# Designing a Minibinder Against Cas2

The target is the CRISPR-associated endonuclease Cas2 from Bifidobacterium crudilactis: MLVIVAYDVNVGTPQGRRRLRLVAKMCKKYGQRVQNSVFECSVTPSDYLVLKHNLQQLIDTESDSLRYYNLGANYSNRIEHIGAQRHLPTDDVMMV

The starting binder has 74 residues: SDKKIERLIEKAIKQIRKLMRSGGDDSELIQELKAILQELRAAIESMPKSDPNYKRYRDRFELLRDVLRLLARQ

The predicted pose of the binder on its target:
């Protein structure tokens, strides 16, 4: 199944810069980078659960965020959000 | 019809994959995806709201729209 992973890691500290490297390294095991902090992942349901667990353990939920866009059919949880940042821009570009 | 909506969903996902492979900075691919999503929304909105598939198709549209917002955030 196709899942898009978007992350935002606070790099204001050395620990944050380390978390950013580790998050990207984990995402590279399951997919390819398509933008800064965005990966396209092709995963089985079991690999998806492992990926989510591992990424959740890497981030600091006080300062970092994860978002998963599941493009697979028949999944009830199509967007999952973990951590601090909660909104996307909804300006004129979204006039669809 | 459900067949038209399913084709448009498939087409939108294929276009999203093209946009991702281009690095997300291809205005032609973005405009094409917007046009597909506009047609998809129109097809869903012409459905009776009592149709058991209405909510499922609307939720799929919103997911695809949110992916476009993510990829075109620049």
């Amino acid at each position: 199944m196709l899942v898009i992973v978007a992350y935002d890691v606070n790099v204001g500290t050395p620990q944050g810069r380390r978390r950013l490297r580790l998050v990207a390294k984990m995402c590279k095991k399951y997919g390819q980078r398509v933008q800064n902090s965005v990966f396209e992942c092709s995963v089985t349901p079991s690999d998806y659960l492992v990926l989510k667990h591992n990424l959740q353990q890497l981030i600091d939920t006080e300062s970092d965020s994860l978002r998963y866009y599941n493009l697979g059919a028949n999944y009830s949880n199509r967007i999952e959000h973990i951590g601090a940042q909660r909104h996307l821009p909804t300006d004129d570009v979204m006039m669809v | 019809s459900d067949k038209k909506i399913e084709r448009l969903i498939e087409k939108a996902i294929k276009q999203i994959r093209k946009l991702m492979r281009s690095g997300g900075d291809d205005s032609e691919l973005i405009q094409e995806l917007k046009a597909i999503l506009q047609e998809l929304r129109a097809a869903i909105e012409s459905m009776p709201k009592s149709d058991p598939n209405y909510k499922r198709y609307r939720d799929r549209f919103e997911l695809l729209r949110d992916v476009l917002r993510l990829l075109a955030r620049q």

The site spans target strands bearing Ile4, Ala6, Val34, Val38, Glu40, Tyr69 and Ile79, a loop bearing Leu71 and Arg78, and a tail ending at Val96. Binder helix 1 lies near target Glu40, helix 2 meets the tail, and helix 3 runs across the strands.

All structures and outcomes here are computed rather than measured, so read every effect on binding as a prediction. Each mutant is built from, and compared with, the best design so far, called the parent sequence. Changes are always in the binder.

## The end of helix 3 and the target's tail

Mutant 1 combines Leu63Ala and Leu71Val. Binder Leu63 nestles among target Tyr69, Leu71, Arg78 and Ile79, while binder Leu71 makes a backbone hydrogen bond to target Gln35. If this mutant were made, would it lose grip?

Result: No, its predicted grip stays about the same, and the parent sequence is kept. Ala63 only grazes the target, but the pose shifts and binder Ile13 and Leu64 reach target Leu71, which may compensate. Val71 retains the backbone bond.

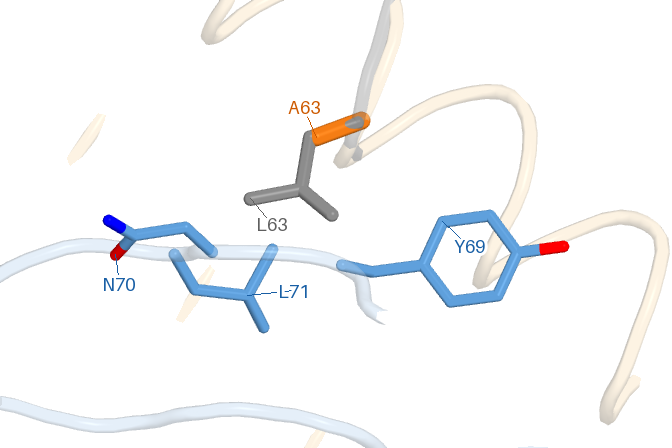
Leu63Ala near target Tyr69, Asn70 and Leu71, with the old side chain gray, the new one orange and target residues blue. Throughout, dashed lines are the polar contacts of just the one model drawn; the text follows the consensus of the predictions, so the two can differ.

Mutant 2 carries Arg41His, Leu70Val and Leu71His. In the binder, Arg41 hydrogen-bonds to target Val96's backbone, Leu70 covers target Ala6, Val38 and Tyr69, and Leu71 bonds to target Gln35. May I ask whether this is bad news for binding?

Result: Yes, the prediction is very bad news. No reliable pose emerges, so contacts cannot tell us which change is responsible.

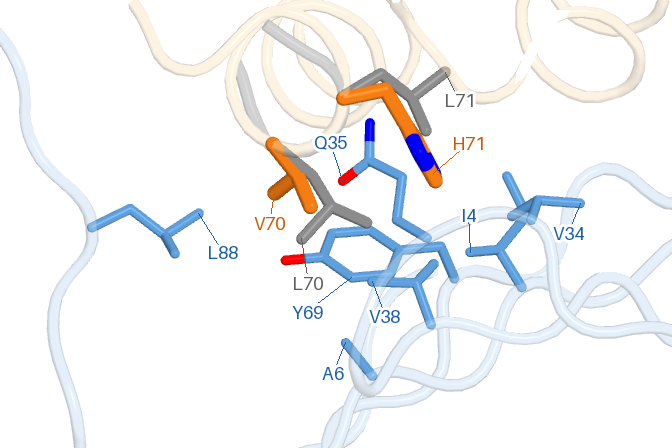
Leu70Val and Leu71His near target Ala6, Gln35, Val38 and Tyr69.

Mutant 3 pairs Gln38Trp with Leu71Asn, replacing residues that touch target Val96 and Gln35, respectively. What is the expected binding outcome?

Result: Probably much diminished binding, with no dependable placement on the target. Tryptophan may be too bulky beside the tail, or asparagine too polar for its position.

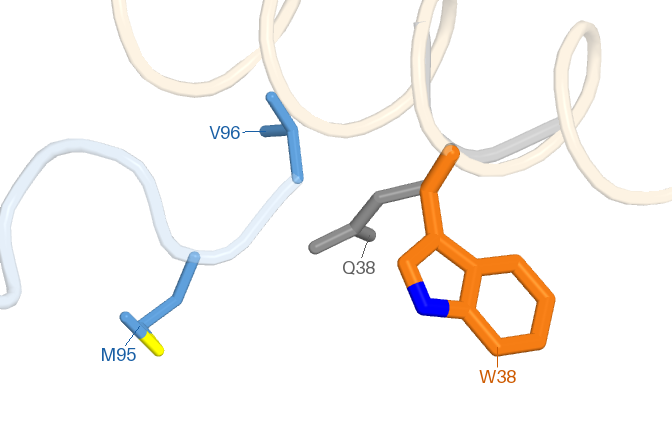
Gln38Trp beside target Met95 and Val96.

Mutant 4 introduces Ile16Tyr and Arg73Thr. Binder Ile16 just brushes target Ile4 and Leu71, as binder Arg73 does target Asn36 and Val38. Any binding penalty?

Result: Yes, a large predicted penalty, and the pose becomes uncertain. Such faint original contacts do not explain it.

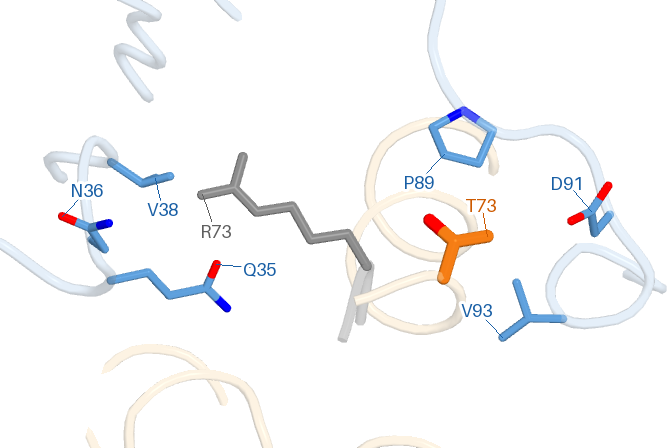
Arg73Thr near target Gln35, Asn36 and Val38.

Mutant 5 has Leu68Ile, at a position without steady target contact, and Leu71Tyr, at the backbone bond to target Gln35. Would it lose grip?

Result: Yes, its modelled grip loosens greatly, with no clear pose. Histidine, asparagine and tyrosine at binder position 71 all accompany large losses, whereas valine is tolerated. That suggests an aliphatic preference, although none is tested alone.

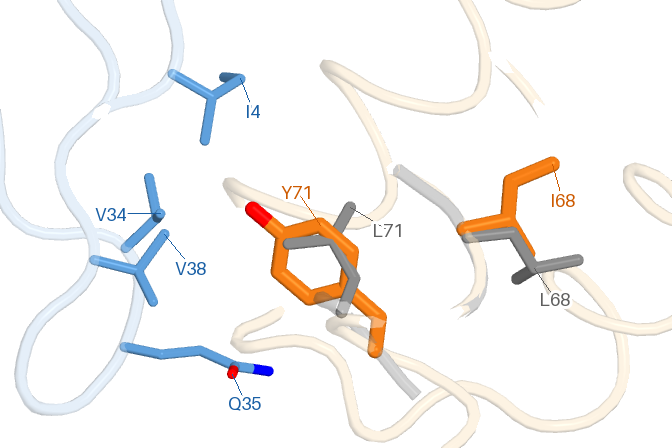
Leu71Tyr and Leu68Ile with target Ile4, Val34, Gln35 and Val38.

Mutant 6 combines Gln38Arg and Arg69Ile, whose original residues rest against target Val96 and Met94, respectively. Is this bad news for binding?

Result: No, it is predicted to be good news, and this becomes the parent sequence. Arg38 stays against target Val96, Ile69 touches target Thr90 and Met94, and binder Arg56 gains target Tyr75. Isoleucine plausibly suits the greasy methionine, but either change could supply the benefit.

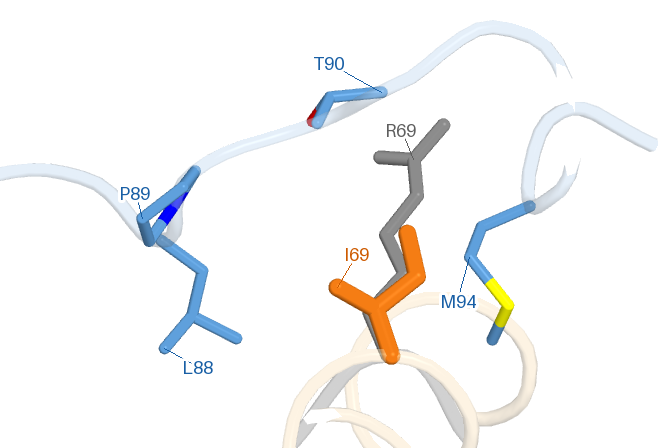
Arg69Ile among target Leu88, Pro89, Thr90 and Met94.

## The strand face and its borders

Mutant 7 carries Asp59Phe and Gln74Tyr. Binder Asp59 now makes a backbone hydrogen bond to target Arg78, and binder Gln74 leans on target Gln35. What outcome should we expect?

Result: Probably far weaker binding, and the pose is unresolved. Losing a negative charge near the target's arginine may contribute.

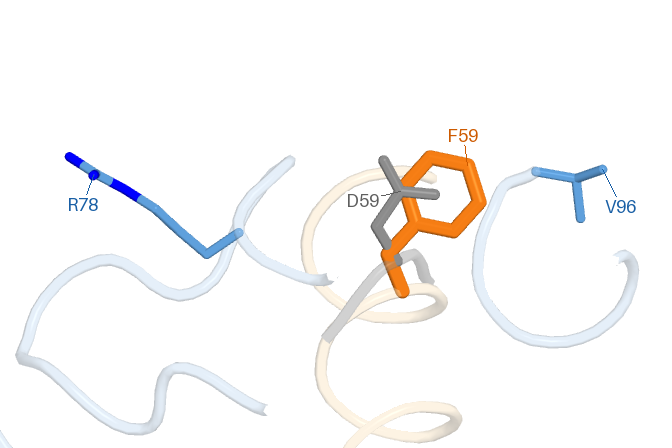
Asp59Phe with target Arg78 and Val96.

Mutant 8 joins Leu63Ala to Leu70Ile. The first leucine contacts target Tyr69, Leu71, Arg78 and Ile79, and the second target Ala6, Val38 and Tyr69. Any binding penalty?

Result: Yes, a heavy computed penalty. Ile70 adds target Leu88, but Ala63 keeps only target Ile79. Binder Arg56 leaves target Tyr75, and binder Arg60 loses its bond to target Gly72 while meeting Arg78. With these neighbours, alanine may leave the loop poorly supported.

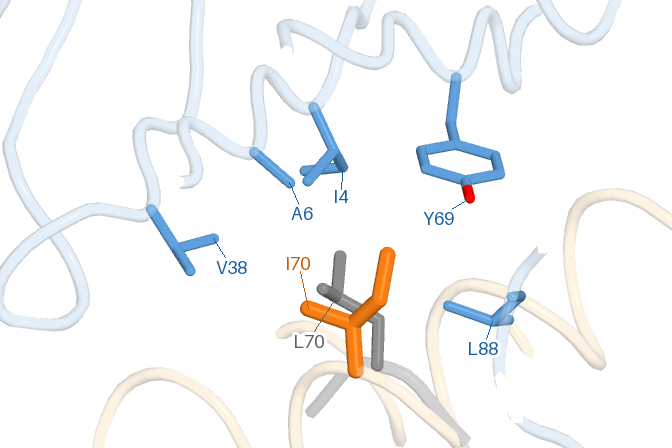
Leu70Ile among target Ala6, Val38, Tyr69 and Leu88.

Mutant 9 makes Lys4Arg and Glu6Asp in helix 1. Binder Lys4 has no lasting target contact, and Glu6 only skims target Tyr75. Would it lose grip?

Result: No, its expected grip is about the same, and the parent sequence stays. Neither new residue engages the target and both keep their charge, which likely explains the tolerance.

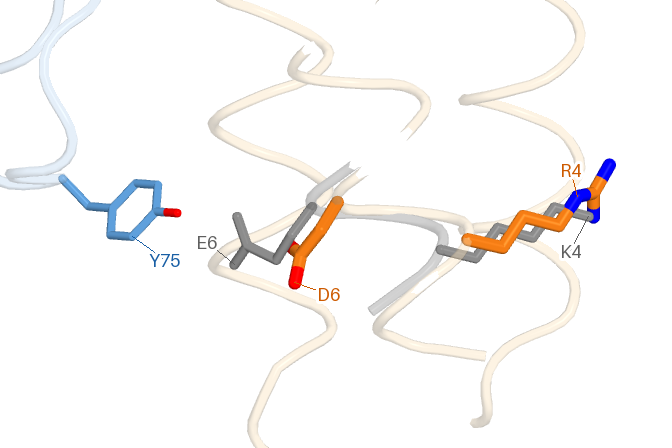
Glu6Asp and Lys4Arg with target Tyr75.

Mutant 10 combines Arg56Asp, Leu63Ala and Asp66Glu. In the binder, Arg56 touches target Tyr75, Leu63 sits among target Tyr69, Leu71, Arg78 and Ile79, and Asp66 grazes target Tyr69, Ile79 and Leu88. May I ask whether this is bad news?

Result: Yes, predicted binding is weaker. Asp56 and Glu66 form salt bridges with target Arg78 and Arg67, respectively, but Ala63 retains only target Ile79, and binder Arg60 loses its bond to target Gly72. The new charge pairs apparently do not cover the losses.

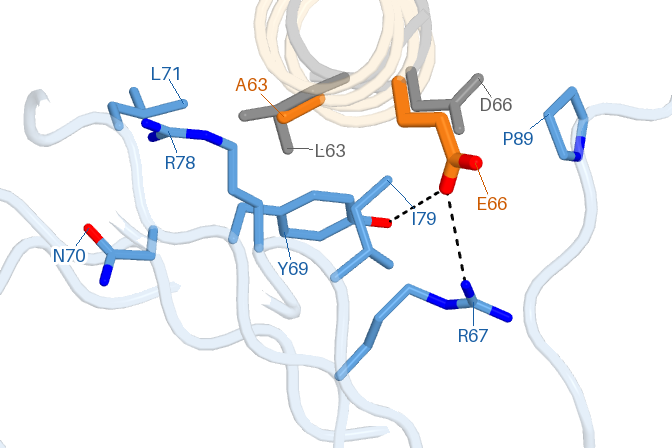
Leu63Ala and Asp66Glu near target Arg67, Tyr69, Arg78 and Ile79.

Mutant 11 has Met20Tyr and Arg21Gln. Binder Met20 lies against target Ile4, Val34 and Glu40, while Arg21 has no regular partner. What is the expected outcome?

Result: Probably greatly diminished binding, without a trustworthy pose. A rigid ring may not fit where flexible methionine does.

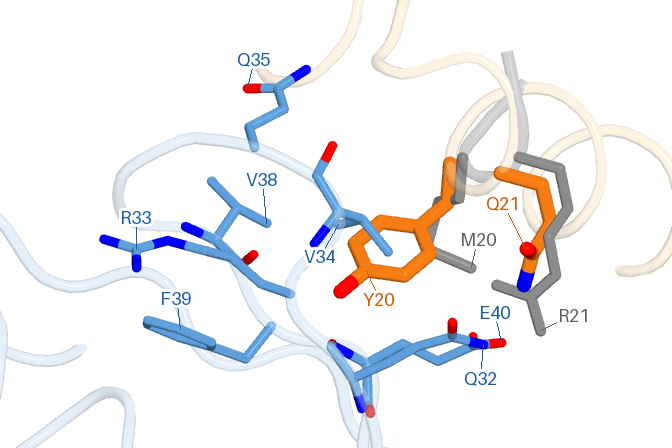
Met20Tyr and Arg21Gln near target Val34, Val38 and Glu40.

Mutant 12 pairs Gly23Ala with Arg65Phe. Gly23, in a binder loop, lightly touches target Val34 and Gln35, and binder Arg65 brushes target Val96. Any binding penalty?

Result: Yes, a large one is predicted. Phe65 reaches target Met94 and Met95, but binder Ile69 loses Met94, and Ala23 makes no steady contact. The ring may displace a useful neighbour, or the loop may need glycine's flexibility.

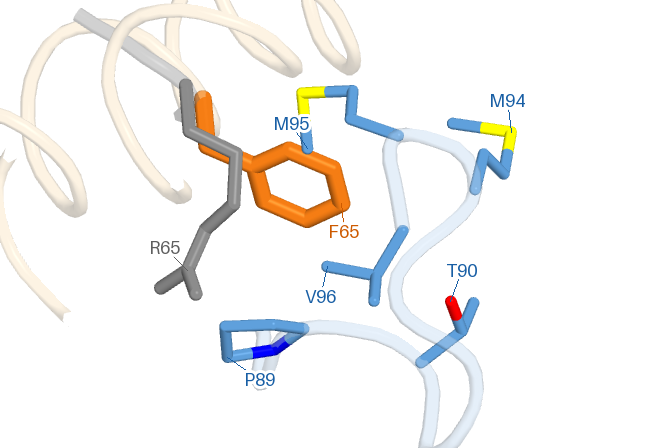
Arg65Phe beside target Met94, Met95 and Val96.

## Helix 3 along target Arg78 and Tyr69

Mutant 13 carries Arg56Asp, Arg60Met and Leu63Ala. Binder Arg56 touches target Tyr75. Binder Arg60 bonds to the backbone of target Asn70 and Gly72 and rests on Leu71 and Tyr75, while binder Leu63 contacts target Tyr69, Leu71, Arg78 and Ile79. Would this mutant lose grip?

Result: No, its predicted grip tightens, and it becomes the parent sequence. Asp56 forms a salt bridge with target Arg78, Met60 lies against target Leu71 and Arg78, and Ala63 touches target Ile79. Binder Leu64 also gains target Leu71. Mutant 10 shares two of these changes but keeps Arg60, so a neutral, greasy methionine may better suit the target's arginine. The comparison is imperfect because position 66 also differs.

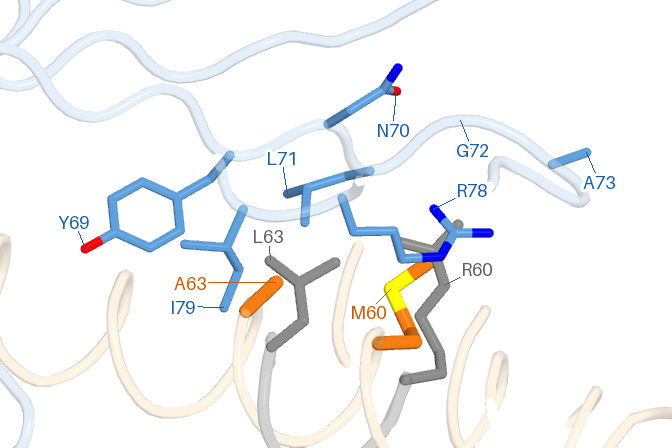
Arg60Met and Leu63Ala near target Leu71, Arg78 and Ile79.

Mutant 14 combines Arg41Lys, Asp59Tyr and Met60Val. Binder Arg41 bonds to target Val96's backbone, while binder Asp59 and Met60 touch target Arg78, with Met60 also reaching target Leu71. Is this bad news for binding?

Result: Yes, very bad news in the model. Tyr59 and Val60 stay against target Arg78, but Lys41 loses the backbone bond and Val60 misses target Leu71. Shorter reach at either position may matter.

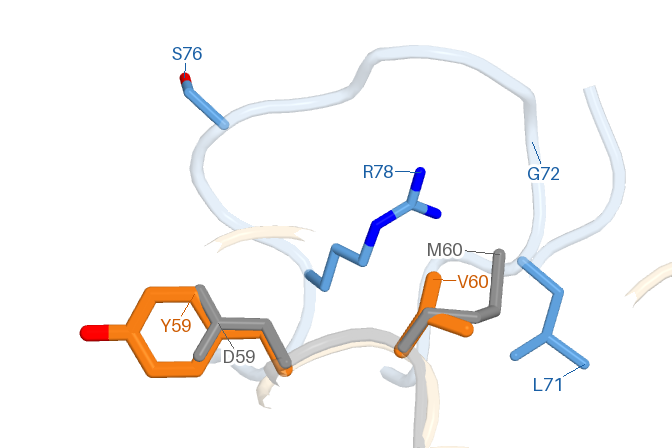
Met60Val and Asp59Tyr near target Leu71 and Arg78.

Mutant 15 introduces Ile13Phe and Asp56Glu. Binder Ile13 skims target Leu2 and Leu71, and binder Asp56 pairs with target Arg78. What outcome do you expect?

Result: Probably much weaker binding. Yet Phe13 settles against target Leu71, and Glu56 keeps the salt bridge while adding a bond to target Asn74's backbone. The contacts do not account for the loss.

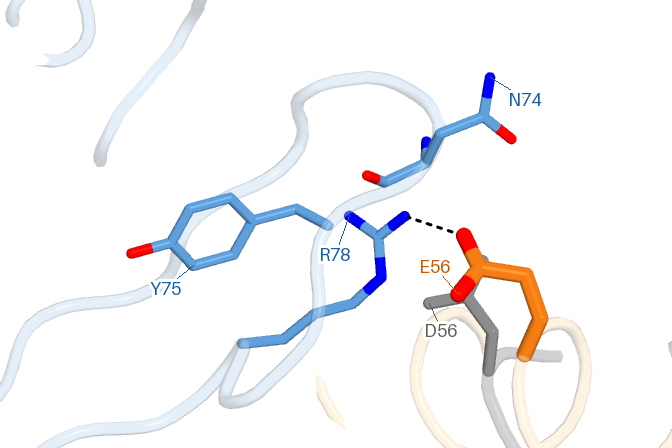
Asp56Glu with target Asn74, Tyr75 and Arg78.

Mutant 16 has Phe61His and Leu70Ile. Binder Phe61 rests on target Val96, and binder Leu70 now sits against only target Ala6. Any binding penalty?

Result: None; the prediction is a bonus, and this becomes the parent sequence. His61 scarcely meets target Val96, but Ile70 contacts target Ala6, Val38, Tyr69 and Leu88, and binder Asp66 gains a hydrogen bond to Tyr69. Broader hydrophobic coverage may help, though Leu70Ile also appears in mutant 8, so any benefit seems to depend on its surroundings.

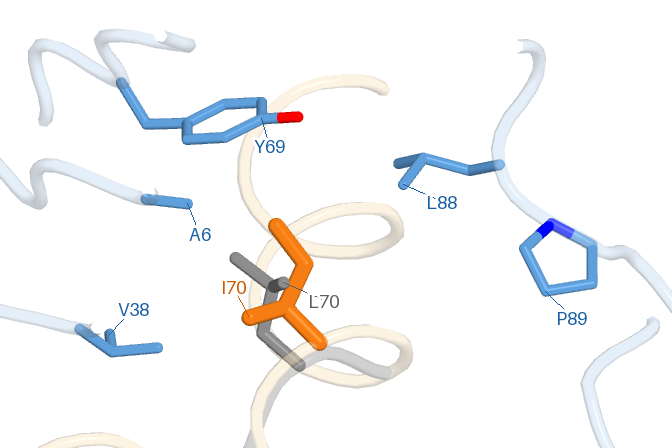
Leu70Ile with target Ala6, Val38, Tyr69 and Leu88.

Mutant 17 carries Asp56Glu, Ala63Val and Leu64Ile, replacing residues that meet target Arg78, Ile79 and Leu71, respectively. Would it lose grip?

Result: Yes, its computed grip loosens sharply. Glu56 keeps the salt bridge and Val63 touches more of the target, but Ile64 nearly leaves target Leu71. Hydrogen bonds from binder Arg38 to target Met95 and binder Asp66 to target Tyr69 disappear. Extra length at 56 or branching at 63 may unsettle the fit.

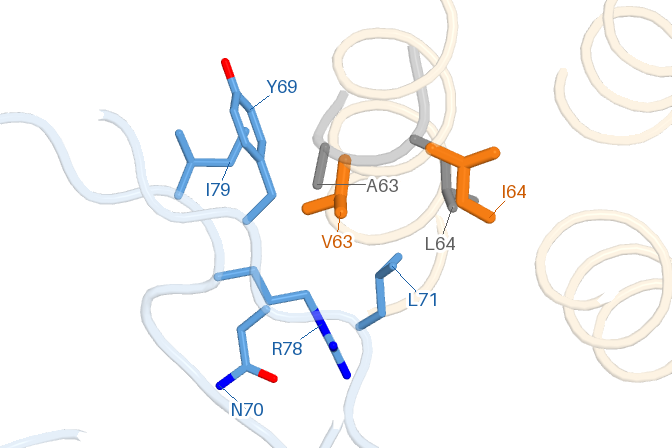
Ala63Val and Leu64Ile near target Tyr69, Leu71, Arg78 and Ile79.

Mutant 18 pairs Ile30Thr with Asp66Glu. Binder Ile30 has no steady target partner, while Asp66 bonds to target Tyr69 and touches target Leu88. May I ask whether this is bad news?

Result: No, the prediction is neither good nor bad, and the parent sequence is kept. Thr30 stays off the interface. Glu66 loses target Leu88 but preserves the bond to Tyr69, which may be enough.

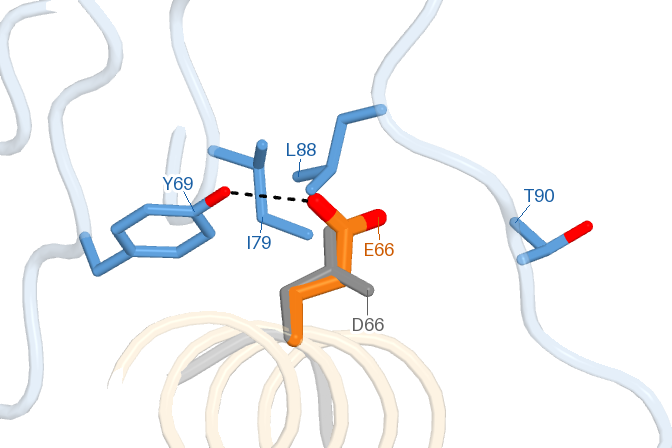
Asp66Glu near target Tyr69, Ile79 and Leu88.

Mutant 19 combines Asn53Arg, at a position without lasting target contact, and Leu64Ile, where leucine meets target Leu71. Any binding penalty?

Result: None predicted, and no bonus either, so the parent sequence stays. Arg53 finds no partner, Ile64 only grazes target Leu71, and binder Leu68 loses target Met94. This tolerance suggests that Leu64Ile alone does not explain mutant 17.

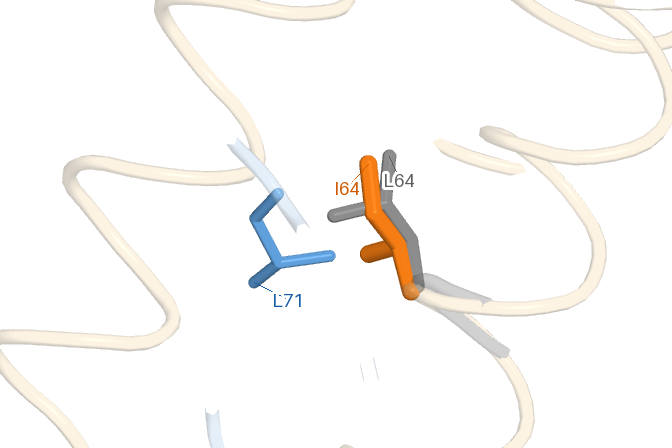
Leu64Ile beside target Leu71.

## The whole interface

The best design is mutant 16: SDKKIERLIEKAIKQIRKLMRSGGDDSELIQELKAILRELRAAIESMPKSDPNYKDYRDMHEALRDVLIILARQ

It carries Gln38Arg, Arg56Asp, Arg60Met, Phe61His, Leu63Ala, Arg69Ile and Leu70Ile. Its interface is modelled with confidence, and its predicted binding is far better than the starting binder's.

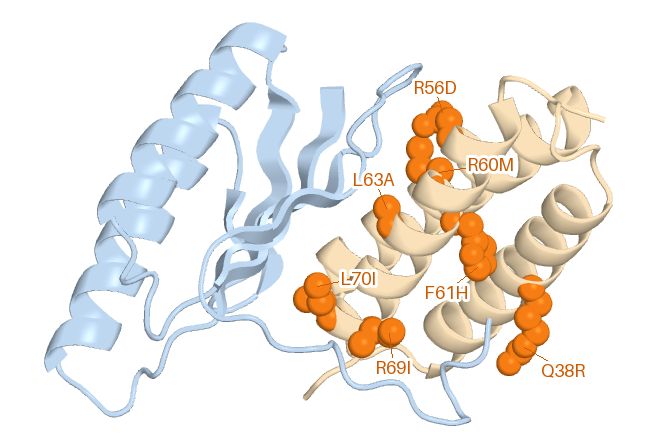
The final complex, with the target pale blue, the binder pale orange and side chains that differ from the start as orange spheres.

What does this target want? Across the strands, the predictions favor nonaromatic hydrophobic side chains: binder Met20, Val67 and Ile70, with leucine or valine at 71. Polar contacts flank them, with binder Arg17 pairing with target Glu40 and either acidic residue at binder 66 bonding to target Tyr69.

Around target Arg78 and Ile79, they favor binder Asp56, Met60 and Ala63 as a set: a short acid, a flexible hydrophobic chain and a small neighbour. Ala63 brings no gain in any mutant that retains Arg60. At the tail, they favor binder Arg38 and Arg41, long hydrogen-bond donors that reach the backbone of target Met95 and Val96, with binder Ile69 against target Met94.

The predictions argue against aromatic replacements at binder positions 13, 16, 20, 38, 59 and 65, polar residues at 71, glutamate at 56, and giving up Arg41. Each warning comes from combined changes, so none proves a single residue at fault. Added contacts alone do not ensure better predicted binding, and each side chain is best judged together with its neighbours.